The site on H/ACA ribonucleoprotein complex subunit 2 poses a mixed chemical problem. Acidic side chains, which are costly to strip of water, lie beside exposed hydrophobic residues and the end of the protein chain, and a nanobody has to accommodate them together. The structures and binding effects described here are all computed, so they are plausible estimates rather than measurements.

Target sequence: MADQSAAWPLADDALQQEILDLVQQCQHYRQLKKGANEATKTLNRGVSELIILAADTNPLSIVLHLPLLSEDKNVPYVYVKSKTALGRACGVSRAVIAASITSNEGSELAGPIRALRDKIERLAI

Starting nanobody: QLQLVESGGGLVQAGGSMRLSCAASRNIVDYNFGWHRQAPGKQRELVAKILLKRIHYADSVKGRFTISRDNTKNTVYLQMNSLKVEDTAVYYCAAKDLLHPEAYWGQGTQVTVSS

The two are predicted to dock like this:
Amino acid sequence: MADQSAAWPLADDALQQEILDLVQQCQHYRQLKKGANEATKTLNRGVSELIILAADTNPLSIVLHLPLLSEDKNVPYVYVKSKTALGRACGVSRAVIAASITSNEGSELAGPIRALRDKIERLAI
Amino acid sequence: QLQLVESGGGLVQAGGSMRLSCAASRNIVDYNFGWHRQAPGKQRELVAKILLKRIHYADSVKGRFTISRDNTKNTVYLQMNSLKVEDTAVYYCAAKDLLHPEAYWGQGTQVTVSS
Repeated sequence: MADQSAAWPLADDALQQEILDLVQQCQHYRQLKKGANEATKTLNRGVSELIILAADTNPLSIVLHLPLLSEDKNVPYVYVKSKTALGRACGVSRAVIAASITSNEGSELAGPIRALRDKIERLAI
Repeated sequence: QLQLVESGGGLVQAGGSMRLSCAASRNIVDYNFGWHRQAPGKQRELVAKILLKRIHYADSVKGRFTISRDNTKNTVYLQMNSLKVEDTAVYYCAAKDLLHPEAYWGQGTQVTVSS
């Protein structure tokens, strides 16, 4: 059987670009929290729609509680390949290892967020 | 190491039902779990997965198949109803630890649906 990275599920290049584009839009509409601590808070508060993690986080263990918490809170999660790219999408010049797309009265993004969540749910185990 | 043993496969008439079991050698509470299948000449495909609170089905089996888990027996089930000839495949159970890179696979059980 093929070995799998602990950074699972990992978005391919096309899905990663969709994720990063949506993150940028969510930042503009203030539907984004950046950082592992902020992502944790959104999960505990029940306002997270999707968790994005960076697979090149070193060590990866500093974000591994987020998949567990996301599973407990029934929130989808996905890894993108680059913390630098995620930071750029979040609108900051530093790397970002985790981000949370949040629920918000801005209904314009609800459709795109739901569509992306559906794609992530289809990823294999 | 986690070991997975599938059982319950065999021959069934189209329209019939069958239940697959996947027994694990130890506690699976912290594992994502899935059933995959591989028909002759095709790539292995996900059929159903069950996470802590999320369940997902492939479109081709929605409404006909049900995945469930019994953590007290360390067993995951796939109830297959309204079986079709195209469901014929070797069915594999798989488990993946959320915190480790390893996925564990059973050896598979043959399901054959006759018309």

Residues are numbered sequentially along each chain, not by an antibody convention. Initially, the binder's CDR2 loop faces target E71, D72 and E121, while CDR3 meets target W8, L68 and I125. Each variant is made from, and compared with, the parent sequence, meaning the best design so far. Only a variant that ranks higher replaces it.

## Variant 1: R54S

With R54S in CDR2, the nanobody ranks lower. Binder R54 forms salt bridges with target E71 and E121, hydrogen bonds to the backbone of V75, and rests against N74 and P76. Serine is uncharged and probably too short to reach both acids, although the variant has no reliable predicted pose in which to check this.

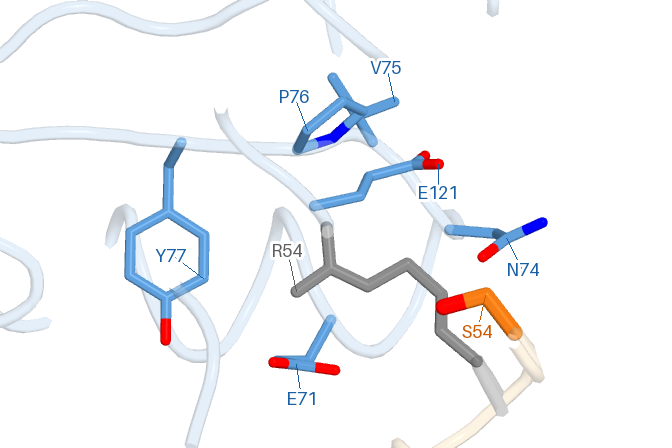
R54S near target E71, N74 and E121, with the old side chain in gray, the new one in orange and target residues in blue. The close-ups each come from a single predicted structure, whose polar contacts are dashed; the text counts only contacts that most of the models share.

## Variant 2: L52R

The CDR2 substitution L52R leaves computed binding about the same. Leucine lies against target E71, whereas arginine forms a salt bridge with target D72. The new charge pair may only repay the lost packing and the cost of shedding water. The parent sequence is kept.

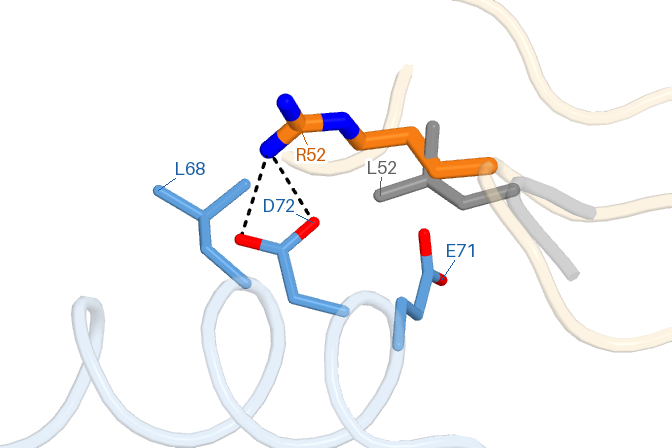
L52R beside target L68, E71 and D72.

## Variant 3: N32D and L51I

Combining N32D in CDR1 with L51I in CDR2 is expected to give a weaker binder. Binder N32 only grazes target W8, E71, Y77 and I125, while binder L51 leans on target E71. The variant cannot be placed with confidence. Aspartate may be repelled by E71, or the branching of isoleucine may strain CDR2, but the two effects cannot be separated.

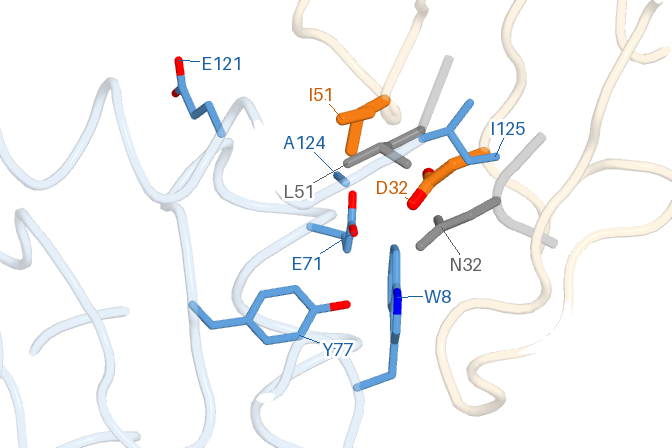
N32D and L51I with target W8, E71, Y77 and I125.

## Variant 4: K53I

The modelled interaction gets weaker with K53I in CDR2. The lysine donates a hydrogen bond to the backbone of target D72 and lies along D72 and N74. An isoleucine side chain has no donor, which may explain why no dependable binding geometry emerges.

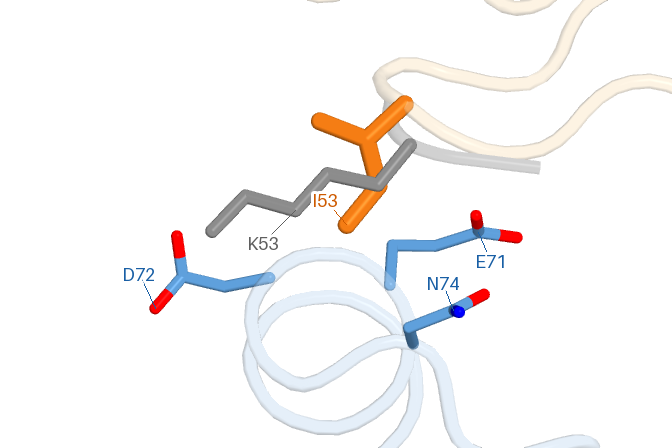
K53I near target E71, D72 and N74, with the variant laid onto the earlier design's pose.

## Variant 5: L51G and L52R

Together, the CDR2 substitutions L51G and L52R rank better. Both leucines give up their packing against target E71, and arginine pairs with target D72. Elsewhere, binder K49 trades a hydrogen bond to the backbone of target L123 for a salt bridge with E121, and binder L98 exchanges contact with target E71 for W8.

Since L52R alone is neutral, glycine appears to make the difference, at least beside arginine, perhaps by letting the loop settle differently. Both substitutions are carried forward.

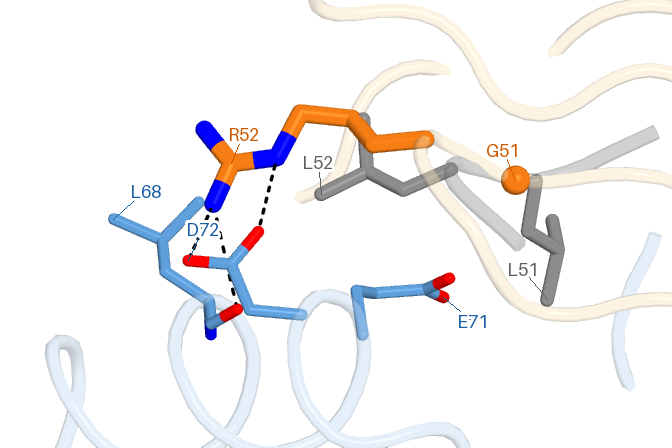
L51G and L52R beside target L68, E71 and D72.

## Variant 6: R54V

Computed binding goes down sharply with R54V in CDR2. In the parent sequence, this arginine still bridges target E71 and E121 and touches N74. Valine yields no convincing pose, suggesting that a short hydrophobic group cannot stand in for a positive charge between two acids.

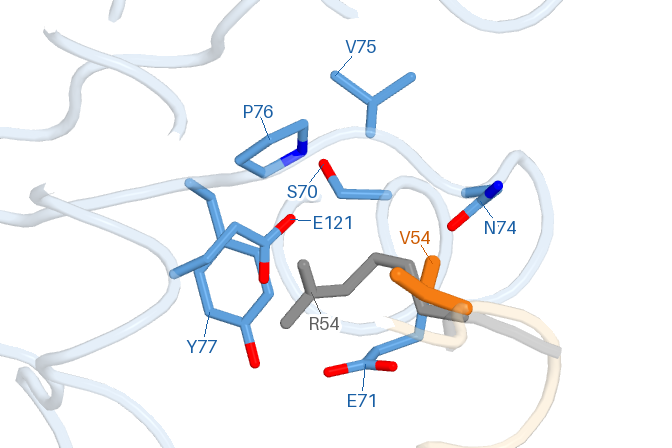
R54V among target E71, N74 and E121, with the variant superimposed on the earlier design's pose.

## Variant 7: G34V

G34V, in CDR1, ranks worse. The glycine makes only glancing contact with target I125, and the valine variant's placement is uncertain. Added bulk may crowd the target's chain end or disturb the nanobody itself, but the contacts do not settle the cause.

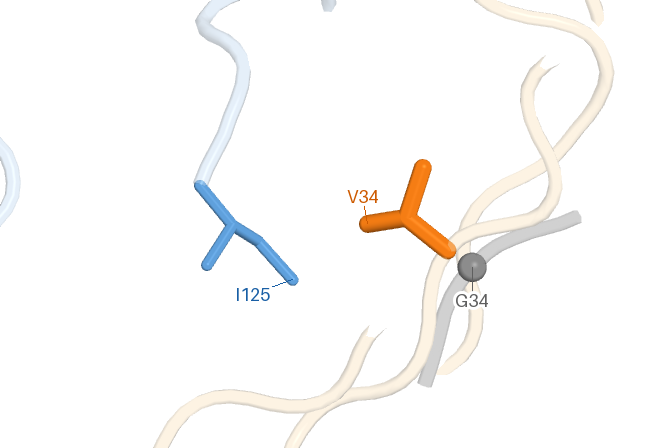
G34V next to target I125.

## Variant 8: H56E

With H56E in CDR2, the nanobody is expected to be a much weaker binder. Histidine sits against target E121, so glutamate would bring one negative charge up to another. Repulsion is a likely explanation, though there is no trustworthy model of the new complex.

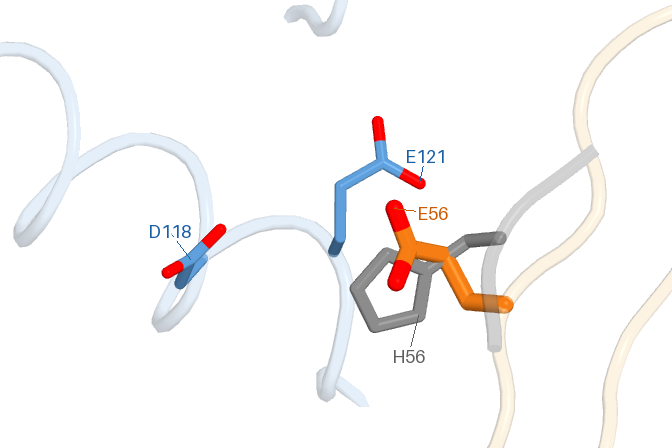
H56E near target D118 and E121.

## Variant 9: H100S

Computed binding goes up with the CDR3 substitution H100S. Histidine only brushes target S5, and serine is similarly marginal at target S5 and A6, so local contacts do not explain the gain.

Farther away, binder L46 meets target A124, and binder K49 and K53 gain hydrogen bonds to the backbone of target L123 and D72, respectively. K49 loses its salt bridge and packing with target E121, and binder K96 leaves target I125. The smaller residue may let the whole nanobody reseat. H100S joins the parent sequence.

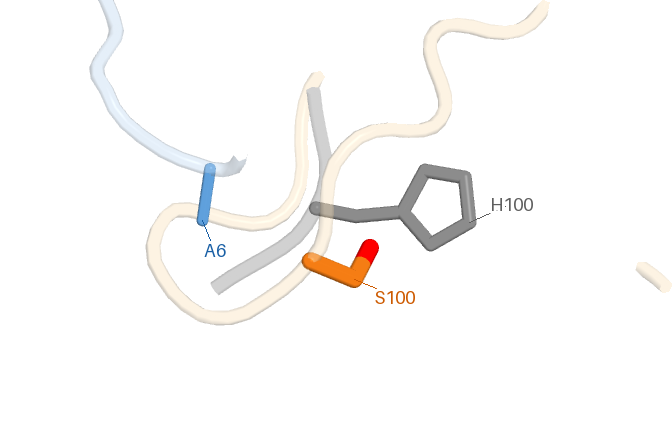
H100S near target A6, with the old binder laid onto the new pose.

## Variant 10: R54G

R54G in CDR2 ranks far lower. Glycine removes the side chain that pairs with target E71 and E121, and the prediction finds no well-defined complex. Serine, valine and glycine all lack arginine's reach and charge, the probable common cause of their losses.

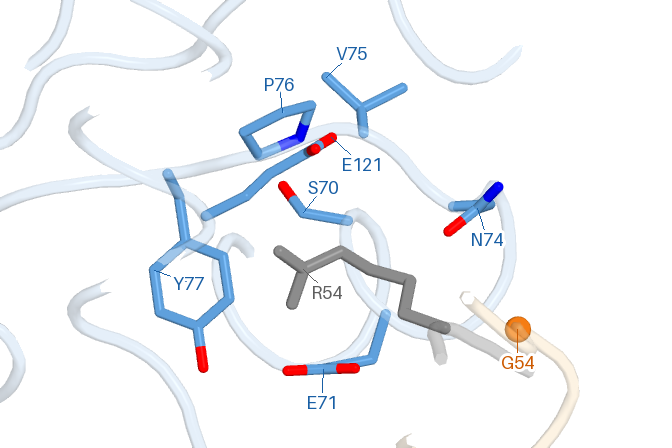
R54G amid target E71, N74, P76 and E121.

## Variant 11: L98Y

The modelled interaction gets much weaker with L98Y in CDR3. Leucine nestles against target W8, P67 and L68, while tyrosine contacts L68 and E71. Its binder neighbours L99 and P101 also lose their contacts with target L68 and Q4, respectively. The larger, polar-tipped ring seems to fit this hydrophobic patch poorly and to displace the loop.

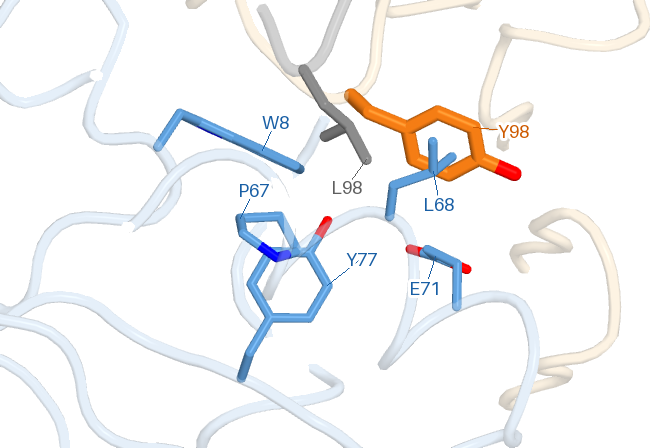
L98Y with target W8, P67, L68 and E71.

## Variant 12: H56Y

H56Y in CDR2 ranks level with the parent sequence and is not adopted. Tyrosine lies against target E121 and R122 just as histidine does. Set beside the glutamate result, this suggests that either ring supplies suitable packing without bringing in a negative charge.

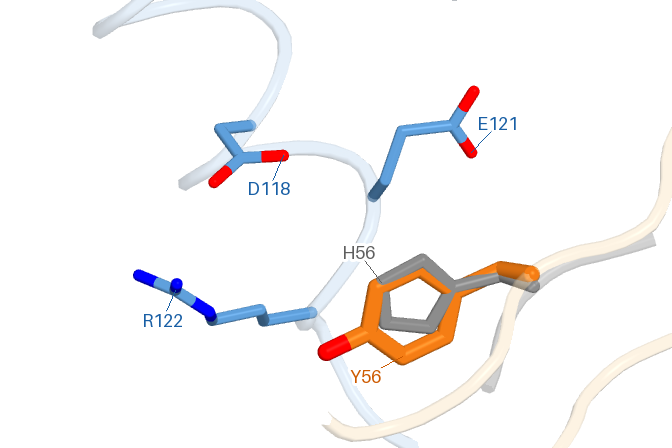
H56Y alongside target D118, E121 and R122.

## Variant 13: R52K

The variant carrying R52K in CDR2 is expected to be a stronger binder. Lysine keeps the salt bridge and packing with target D72, adds packing against target E71, and hydrogen bonds to E71 through its own backbone. Binder K53 now touches target N74, and binder R54 shifts its packing from target E71 to P76 and E121.

With the charge unchanged, the slimmer tip of lysine may allow a closer fit. R52K is carried forward.

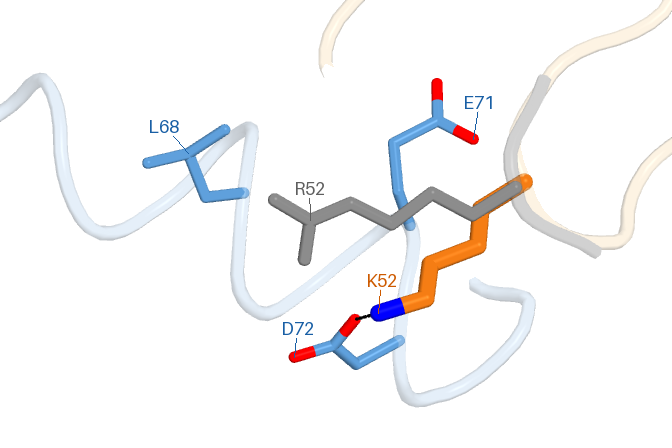
R52K beside target L68, E71 and D72.

## Variant 14: N32A

N32A in CDR1 ranks far worse. In the current parent sequence, the asparagine contacts target W8 and hydrogen bonds to target E71 and Y77. Alanine retains only the W8 contact, and binder K52, K53 and R54 each lose a packing partner, though R54 regains target E71. A methyl group probably offers too little in exchange for the hydrogen bonds.

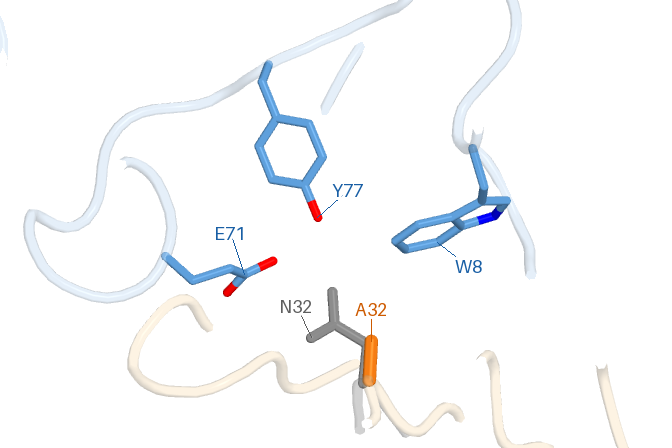
N32A facing target W8, E71 and Y77.

## Variant 15: N32A and K96Y

Pairing N32A in CDR1 with K96Y in CDR3 sends computed binding down steeply. Binder K96 normally lies across target W8 and I125, and alanine cannot make the hydrogen bonds of binder N32. No reliable pose results. Because N32A alone is already very costly, the effect of tyrosine remains unknown.

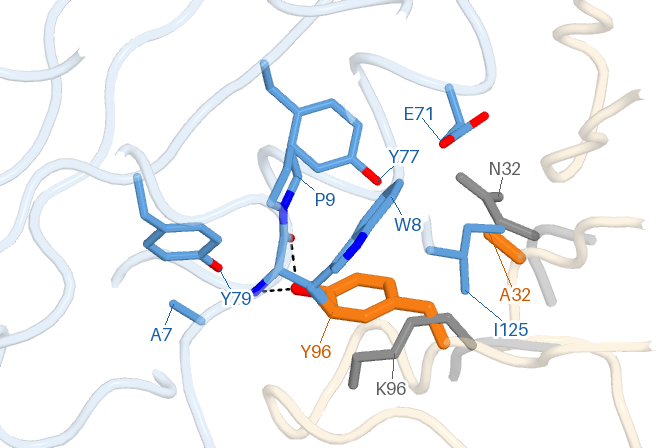
N32A and K96Y with target W8, E71, Y77 and I125.

## Variant 16: H56E

Made in the current parent sequence, H56E in CDR2 ranks far lower. Histidine here touches target E121 and R122, and the glutamate variant cannot be confidently positioned. Although R122 might seem a partner for an acid, repulsion from E121 or loss of the ring's packing apparently matters more.

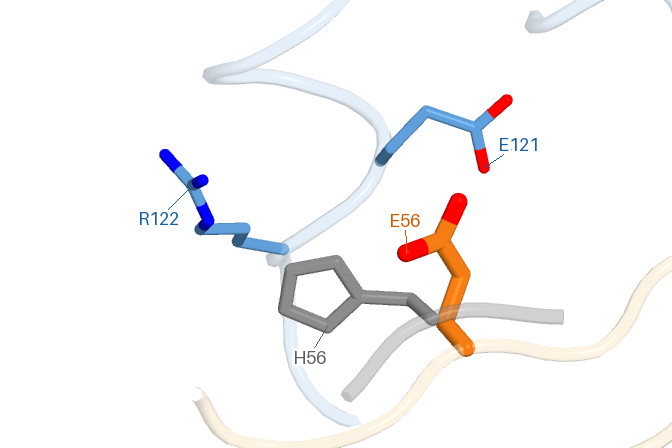
H56E near target E121 and R122.

## Variant 17: K53N

With K53N in CDR2, the modelled interaction gets far weaker. Lysine reaches the backbone of target D72, whereas asparagine only skims E71, D72 and N74. Binder N32, K52 and R54 also lose packing against target W8, E71 and P76, respectively. As both isoleucine and asparagine fall short, the position probably needs length and positive charge, beyond simple polarity.

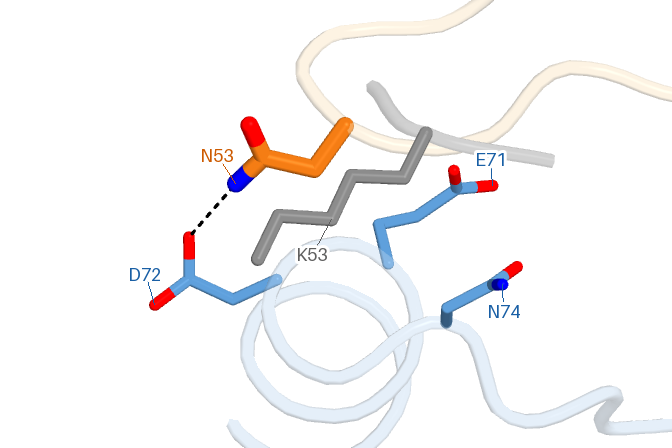
K53N beside target E71, D72 and N74.

## Variant 18: N32V

N32V in CDR1 ranks higher and is kept. Like alanine, valine retains contact with target W8 and gives up the hydrogen bonds to E71 and Y77, so those bonds are dispensable. Binder K53 and R54 lose some packing, while R54 regains it with target E71.

The contacts alone do not explain why valine and alanine diverge. Plausibly, valine fills the space beside the tryptophan that alanine leaves empty, without the cost of burying a polar amide.

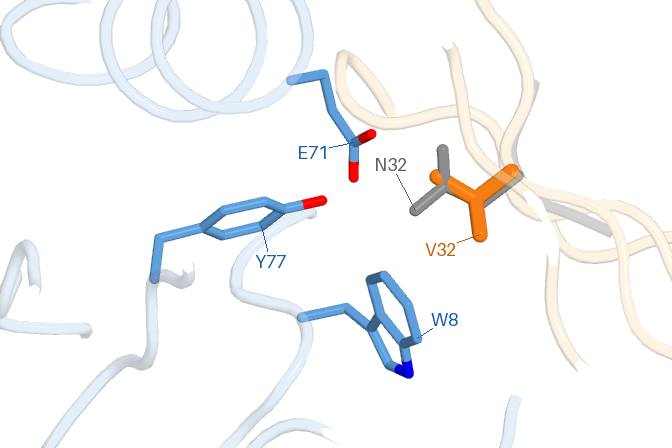
N32V facing target W8, E71 and Y77.

## The final design and its interface

Variant 18 is the best design overall and ranks far above the start, from which it differs by N32V, L51G, L52K and H100S. Its interface is predicted with confidence.

Final nanobody: QLQLVESGGGLVQAGGSMRLSCAASRNIVDYVFGWHRQAPGKQRELVAKIGKKRIHYADSVKGRFTISRDNTKNTVYLQMNSLKVEDTAVYYCAAKDLLSPEAYWGQGTQVTVSS

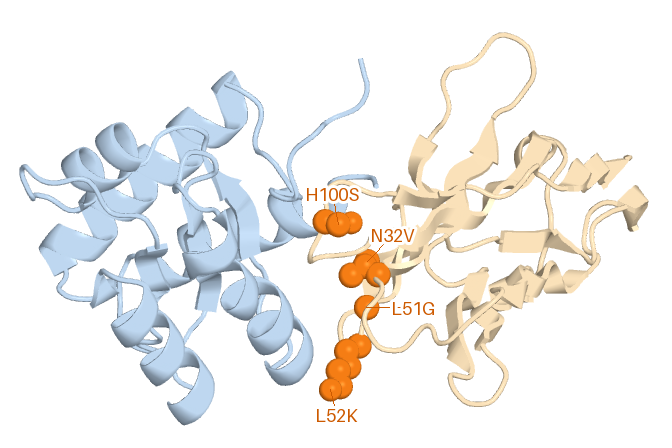
The final complex, with the target in pale blue, the binder in pale orange and side chains that differ from the start as orange spheres.

Against the target's acids, the predictions favor long, positive side chains in CDR2. Binder R54 bridges target E71 and E121, and binder K53 holds the backbone of target D72; every replacement tried at either position ranks lower. At binder position 52, lysine is preferred to arginine, with glycine beside it at 51. Binder K49 bonds to the backbone near the target's chain end, and position 56 accepts histidine or tyrosine.

Against the hydrophobic surface, they favor medium-sized aliphatic residues: binder V32 on target W8, and binder L98 on target W8, P67 and L68. Serine is preferred to histidine at the binder's peripheral position 100. Framework residues H36, L46 and D59 contact target I125, A124 and R122, respectively, though their importance is untested.

To preserve predicted binding, avoid short or uncharged residues at binder positions 53 and 54, an acid at 56, alanine at 32, and extra bulk such as valine at 34 or tyrosine at 98.